The starting design was a helical minibinder of 90 residues, set against a largely helical surface of a PucR family transcriptional regulator from Actinomycetes. The target sequence may represent a single domain of that protein.

Target: MTSVRAGEITSHVALLAGVPDDVRRGFAAQVLGPVLDHDARSGTGLLETLEVFLDESGSWNRTAARLHLHVNTVRYRIGRVAELTGRDPSSFTDRVDLYLALRSR

Starting design: SEQAKKDAKEFKRLFSALIKWAKKNGGSKEIISVLKKAKKLITPETSFIFATLLLLVARYAIFAVGEKSPEGKKILKAFKDFMEKVAARQ

Predicted structure:
Amino acid sequence: MTSVRAGEITSHVALLAGVPDDVRRGFAAQVLGPVLDHDARSGTGLLETLEVFLDESGSWNRTAARLHLHVNTVRYRIGRVAELTGRDPSSFTDRVDLYLALRSR
Amino acid sequence: SEQAKKDAKEFKRLFSALIKWAKKNGGSKEIISVLKKAKKLITPETSFIFATLLLLVARYAIFAVGEKSPEGKKILKAFKDFMEKVAARQ
């Protein structure tokens, strides 16, 4: 686990409390709305696949194992997420955007 | 270290530019207050994890004020370029 000072954790909570809920929800809707719309239409688990992928630090094999899917299915789904959101999973700051949007819901 | 001092100075500069832009472009007092608090927390000792959390605050603010405008896109790119460089050194 990466070390985080206790004062930094407390400051993080205080800063987040200052961001209005409508800003947080608007950001999530803008980034993830197309993914949610796709999942509603298709029954595909794009959102779940994205959540596991980020939780596994971008590991294709660990994501596939956790979801009980072939790795090609994970690659396909993450590729669809990238297409729908315009965010590149290989980019650190694009992964941060996706993570922030998930946490904003 | 000297790199940590340079990174902290640049990150503060980015927050200053964002605050100025937000004030000029109708940013709410709540958003401006949060940005000012975030800027004050930047030090050379700021961990990478905490710097990433400060980026989240900036990201929300840029979205709220007008990320699709030419200046919003420029500010967002500057924050992302900075954090990509910092991330690459971790």

The binder's third helix ran through the middle of the interface. Near its beginning, Phe50 lay against the target's Glu8, Ser11 and His12. Farther along, binder Leu56, Arg59 and Tyr60 gathered around target Leu100, and binder Phe63 rested on Phe27. The second helix formed one flank, beside the target's Leu15, and the loop after it hydrogen-bonded to Glu8. On the other flank, Lys80 of the fourth helix paired with the target's Asp94 and Asp97, while Glu84 hydrogen-bonded to the target segment from Ser91 to Thr93.

All structures and outcomes were computed rather than measured, with each effect judged by comparing how predicted interfaces ranked. Every round made one substitution in the baseline, the best design up to that point.

The first round made F50G in the third helix, and the design ranked better. The phenyl ring had pressed on the target's Glu8, Ser11 and His12, whereas glycine only grazed this surface. Neighboring contacts shifted: binder Lys37, Leu41 and Ile49 reached target Leu15, His12 and Ile9, respectively, while binder Ala38 and Val57 drew away from Leu15. Removing the ring probably let the helices settle together more comfortably, enough to offset glycine's usual cost in a helix. Gly50 entered the baseline.

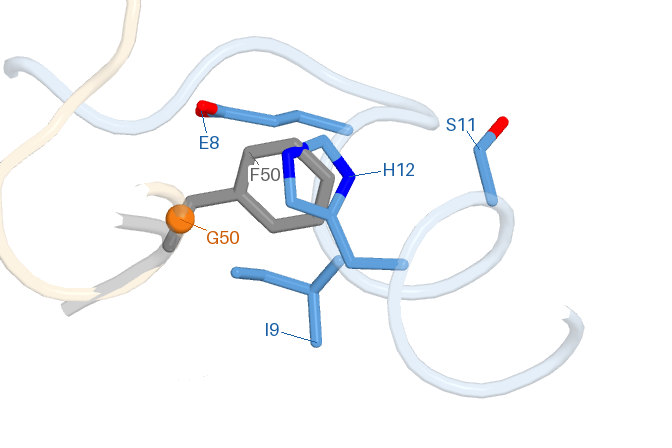
F50G beside target Glu8, Ile9, Ser11 and His12, with the old side chain in gray, the new residue in orange and the target's residues in blue. In every panel, a dashed line is a polar contact in that particular model; the text goes by what most predictions agree on, which may be fewer bonds.

K37W, in the second helix, ranked worse. Lysine had lain against the target's Leu15, and tryptophan touched both Leu15 and Ala14. Binder Val57 regained Leu15, but Leu41 parted from it and from Ser11. The rigid indole may have been awkward to accommodate on this flank, and lysine stayed.

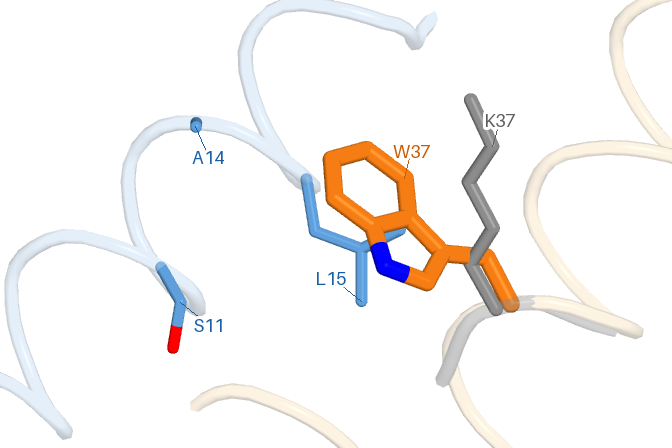
K37W with the target's Ser11, Ala14 and Leu15.

With L56M, midway along the third helix, the design ranked better. Leucine had touched the target's Leu16 and Leu100. Methionine kept both and extended to Val96 and Tyr99, with no contacts changing elsewhere. Its longer, unbranched side chain seems to have filled this hydrophobic patch more completely. The substitution was carried forward, giving a baseline with both Gly50 and Met56.

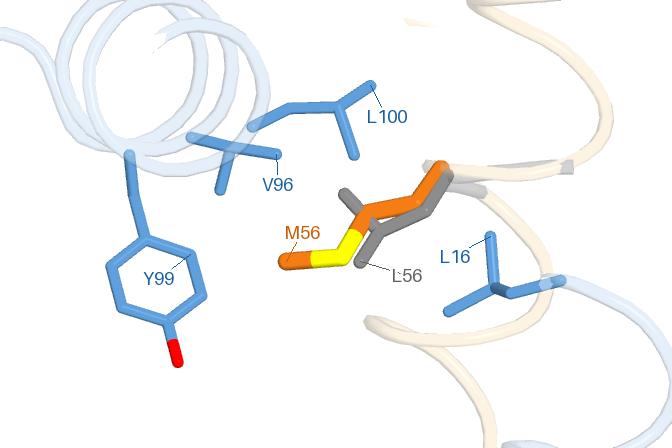
L56M among target residues Leu16, Val96, Tyr99 and Leu100.

Round four, E30D in the second helix, left the ranking about where it was. Glutamate had leaned on the target's Pro20, which the shorter aspartate scarcely reached. That peripheral contact apparently contributed little, and the baseline kept Glu30.

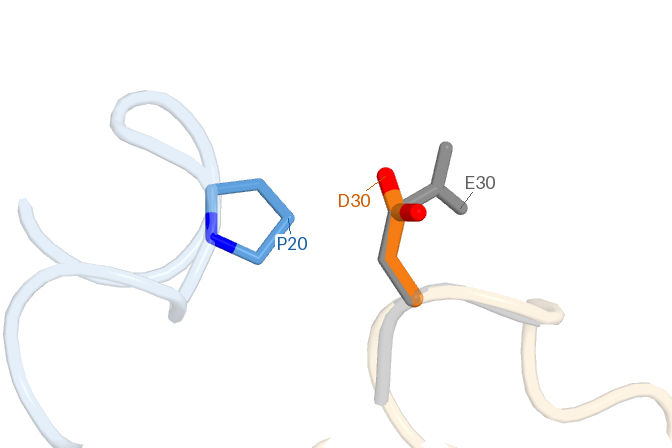
E30D next to the target's Pro20.

L41M, later in the same helix, also ranked about level with the baseline. Methionine met the same target residues as leucine, namely Ser11, His12 and Leu15. One nonpolar side chain had replaced another without finding a new partner, and the change was not retained.

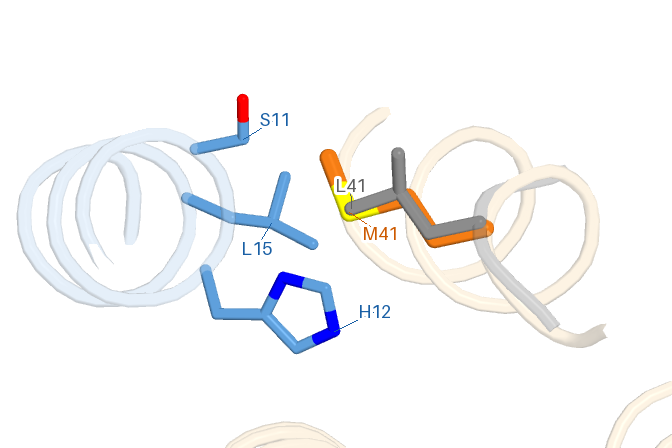
L41M facing Ser11, His12 and Leu15 of the target.

In the loop before the third helix, S47R made no appreciable difference. Serine had hydrogen-bonded to the target's Glu8 through both backbone and side chain. Arginine kept only the backbone bond and brought its positive charge near target Arg5. Binder Thr52 also lost touch with Phe92, and binder Leu53 with Ile9. These apparent drawbacks did not register in the ranking, suggesting that the serine hydroxyl was dispensable, although Ser47 remained in the baseline.

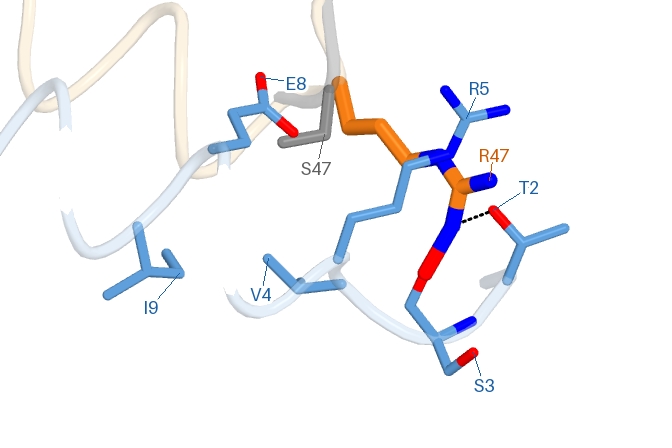
S47R near the target's amino terminus, including Arg5, Glu8 and Ile9.

The seventh round placed L53I in the third helix, and the ranking held steady. Isoleucine preserved leucine's contacts with target Ile9 and His12 and added Leu16. Reaching an additional residue was not enough to improve the design, so leucine was kept.

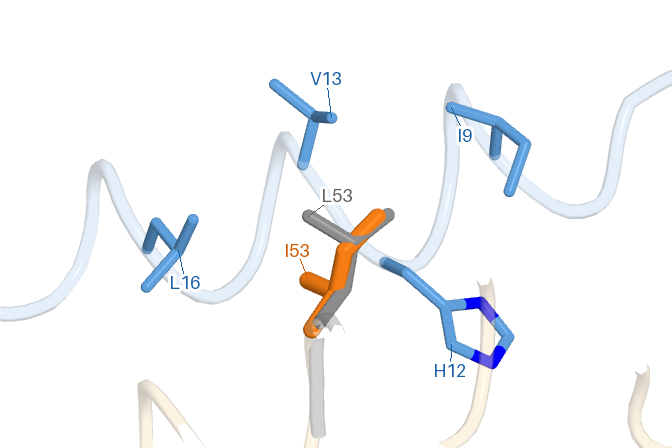
L53I with target Ile9, His12, Val13 and Leu16.

A38K, in the second helix, ranked worse than the baseline and was dropped. Alanine had only brushed the target's Leu15, while lysine lay against it. At the same time, binder Lys37 lost Leu15, Leu41 lost His12, and Ser47 lost its backbone hydrogen bond to Glu8. The longer side chain plausibly gained its own contact by nudging the helix and the adjoining loop out of position.

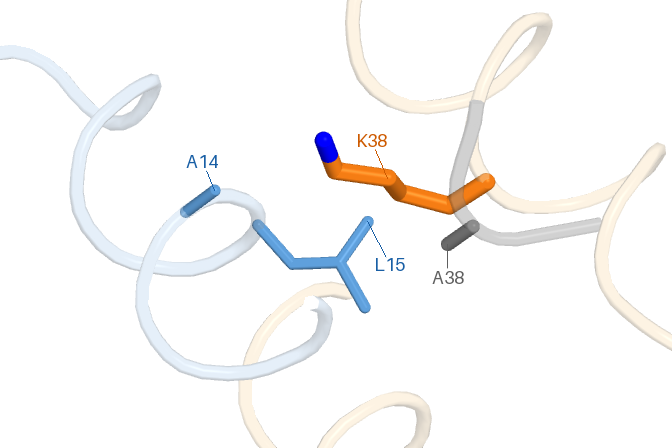
A38K beside the target's Ala14 and Leu15.

The loop substitution T46R ranked about the same as the baseline. Threonine had been marginally in contact with target Glu8, and arginine merely skimmed Glu8 and His12. Although an opposite charge lay nearby, no salt bridge appeared in the model, and Thr46 stayed.

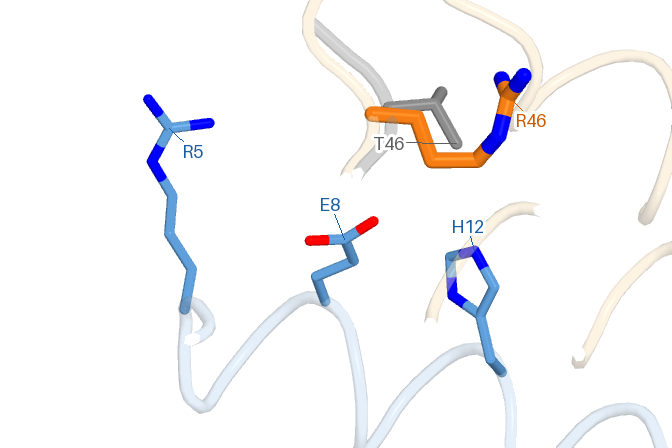
T46R with Arg5, Glu8 and His12 of the target.

Round ten introduced R59N in the third helix, and the design ranked far worse. Arginine had stretched across the target's Phe27 and Leu100 and formed a salt bridge with Asp97, despite the like charge of target Arg87 nearby. Asparagine still touched Phe27 and hydrogen-bonded to Asp97, but gave up the charge pairing and Leu100. Among other shifts, binder Glu84 lost its packing and backbone hydrogen bond with target Phe92, and new contacts with Val96, Thr93 and Val23 did not compensate. Arginine, which was retained, probably suited this site because it offered both a long stem for the nonpolar surface and a charged tip for the carboxylate.

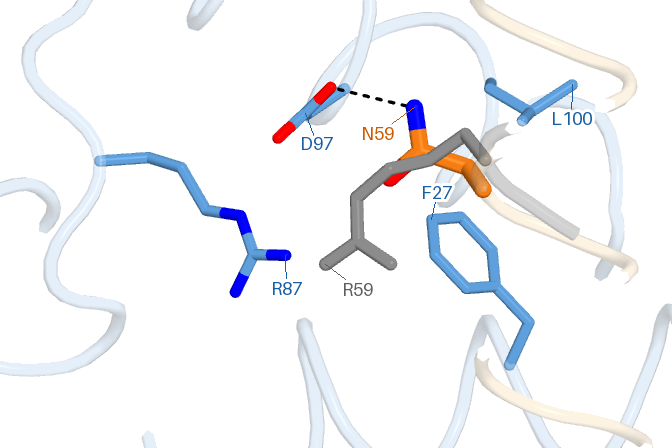
R59N among the target's Phe27, Arg87, Asp97 and Leu100.

I49V, near the start of the third helix, had essentially no effect on the ranking. Valine is one carbon smaller than isoleucine but similarly branched, and it maintained the contact with target Ile9. The baseline was left as it was.

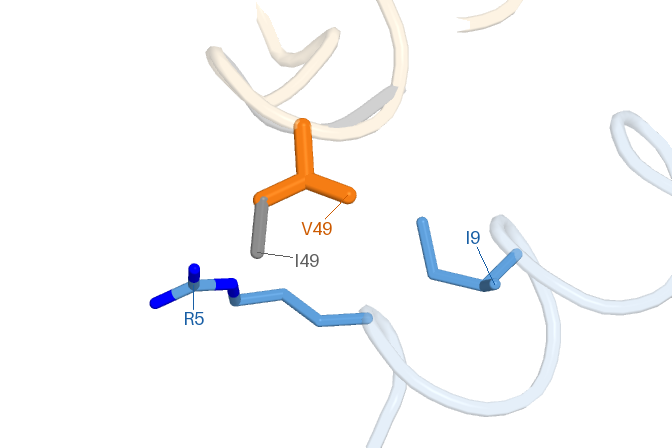
I49V near target Arg5 and Ile9.

Y60N, farther along that helix, ranked far worse. The tyrosine had been surrounded by the target's Leu16, Val19, Val23, Arg24, Phe27 and Leu100, with its hydroxyl hydrogen-bonded to Ser104. With asparagine, the binder could not be placed reliably on the target, so no new contacts could be described. A small polar amide would be expected to leave this mostly nonpolar pocket unfilled, which suggests that the ring anchored the whole arrangement. Tyr60 was kept.

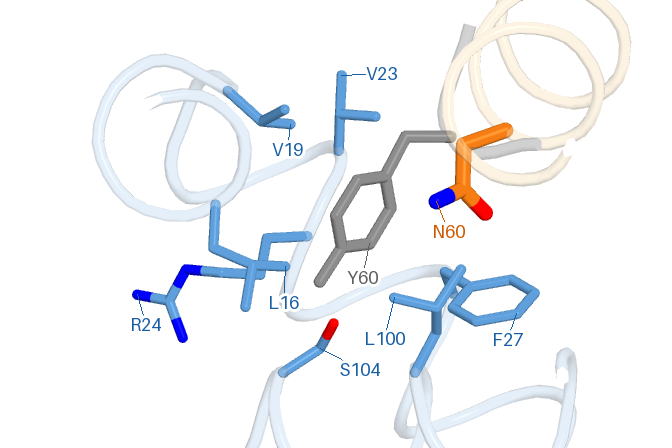
Y60N with target Leu16, Val19, Val23, Arg24, Phe27, Leu100 and Ser104.

Round thirteen returned to the second helix with L41A, which ranked on a par with the baseline and was not adopted. Alanine gave up leucine's packing against target Ser11, His12 and Leu15, retaining only a faint touch on His12, while binder Gly50 gained a backbone hydrogen bond to that histidine. The new bond may have offset the loss. Since alanine, leucine and methionine all fared alike, however, the packing at position 41 may simply have mattered little.

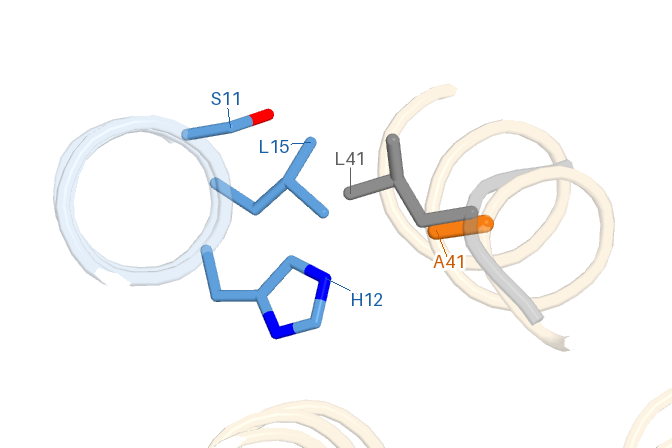
L41A opposite the target's Ser11, His12 and Leu15.

The ranking hardly moved with V57M in the third helix. In the baseline, valine touched target Leu15 and Leu16, and methionine added His12 to these. Binder Leu41, Leu53 and Leu54 already contacted that histidine, so there was perhaps little left to gain. Valine remained.

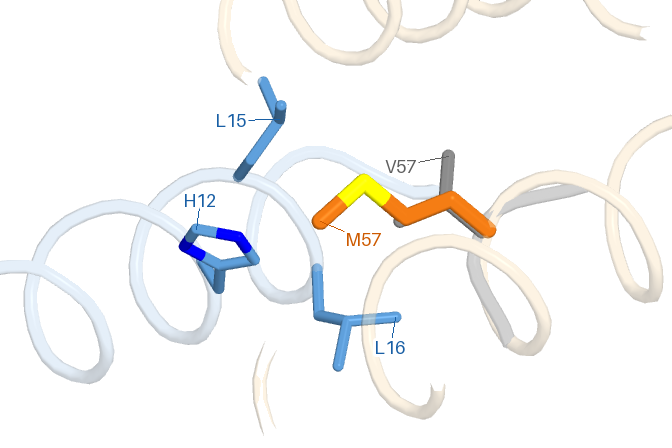
V57M alongside target His12, Leu15 and Leu16.

K37M, in the second helix, proved neutral and was set aside. Methionine rested on the target's Leu15 just as lysine had, implying that lysine served here through its hydrocarbon stem and that its charge was optional. Taken with the tryptophan result, this pointed to a preference for a slender, flexible side chain.

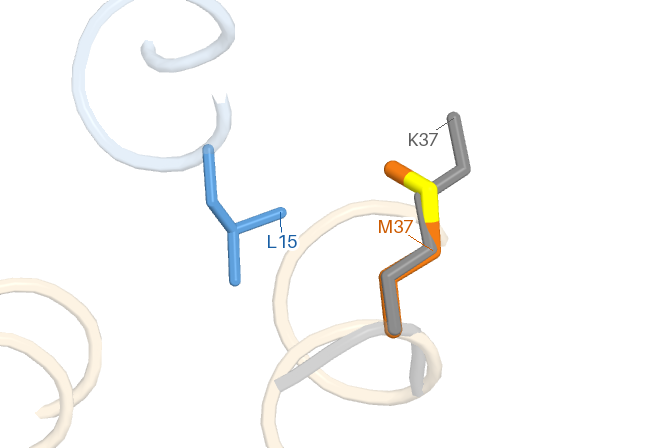
K37M against Leu15 of the target.

Back in the loop, S47T ranked much like the baseline. Threonine preserved both the backbone and side-chain hydrogen bonds to target Glu8 and added packing against Arg5 and Glu8. It was not carried forward. Serine, arginine and threonine had now performed similarly, and the backbone bond was the contact they all shared.

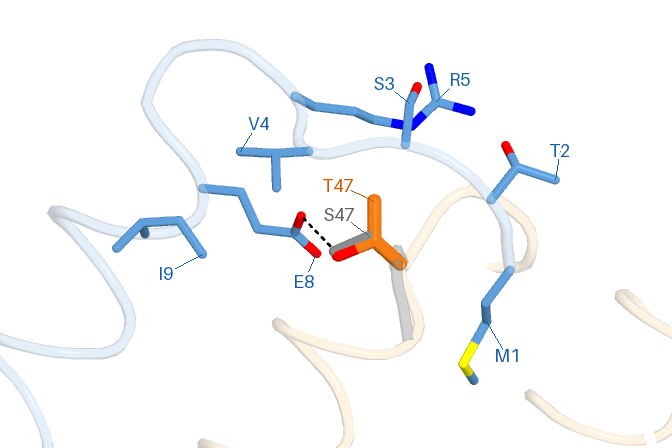
S47T beside the target's amino-terminal residues, including Arg5, Glu8 and Ile9.

Round seventeen made G50L in the third helix, and the result ranked worse. Leucine pressed on target His12, which glycine had only grazed, but binder Ser47 lost its hydrogen bonds to Glu8 and binder Ile49 lost Ile9. Glycine had thus outranked both phenylalanine and leucine, and it stayed. The likeliest reading was that bulk at this position hindered the close approach of the helices.

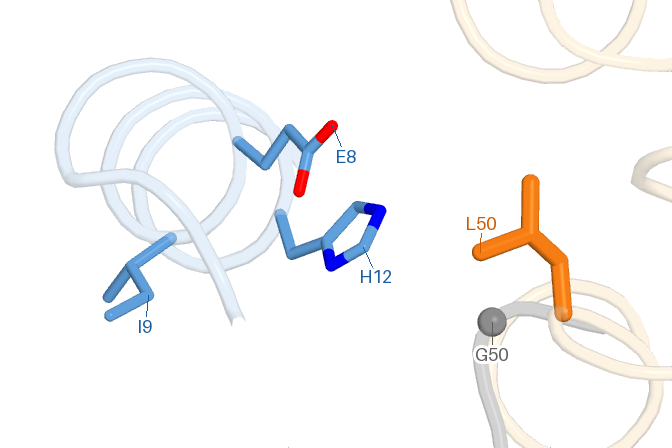
G50L with the target's Glu8, Ile9 and His12.

E45D, in the loop, brought no real change in rank. Glutamate had lain against target Arg5 without forming a salt bridge, and the shorter aspartate nearly lost the contact. The baseline kept glutamate.

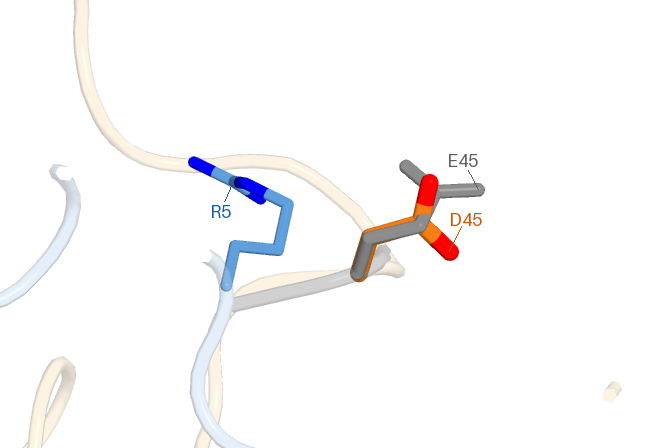
E45D near target Arg5.

At the same position, E45W also ranked about even with the baseline and was not kept. Tryptophan made only glancing contact with the target's Arg5. Neither shortening the acid nor replacing it with a large aromatic group had mattered, as would be expected for a position on the rim of the interface.

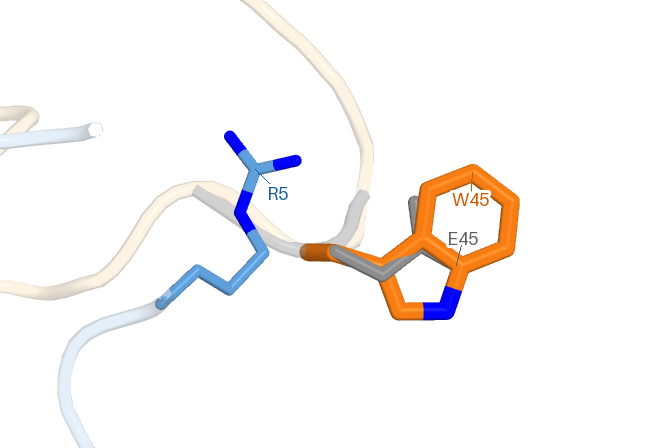
E45W beside Arg5 of the target.

The best design of the series carried F50G and L56M. It ranked far better than the starting design, and its interface was predicted with confidence.

Final design: SEQAKKDAKEFKRLFSALIKWAKKNGGSKEIISVLKKAKKLITPETSFIGATLLLMVARYAIFAVGEKSPEGKKILKAFKDFMEKVAARQ

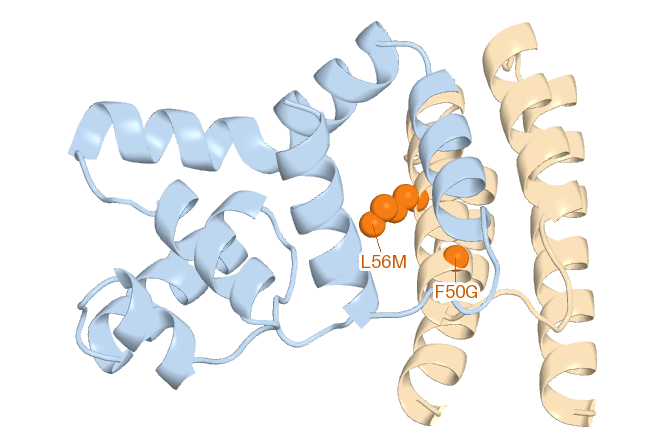
The whole final complex, with the target in pale blue, the binder in pale orange and the substitutions F50G and L56M marked by orange spheres.

Against this target, the predictions favored an interface built on the binder's third helix. They preferred tyrosine at position 60, filling the pocket around target Val23, Phe27 and Leu100 and bonding to Ser104, and arginine at 59, crossing nonpolar surface to pair with Asp97. Methionine at 56 was favored over leucine, apparently for its reach toward target Val96 and Tyr99, and glycine was the best residue tried at 50, where the helix passed His12. The final design also retained the backbone bond from binder Ser47 to Glu8 and the polar contacts of binder Lys80 and Glu84, although those two residues were never varied.

The substitutions to avoid were a short amide at 59 or 60, a bulky side chain at 50, and tryptophan at 37 or lysine at 38 beside the target's Leu15. Binder positions 30, 41, 45, 46, 47, 49, 53 and 57 tolerated the replacements tried without benefiting from them. Added contact alone was a poor guide: the predictions favored long or aromatic side chains around the target's Leu100, and clearance where the third helix passed Glu8 and His12.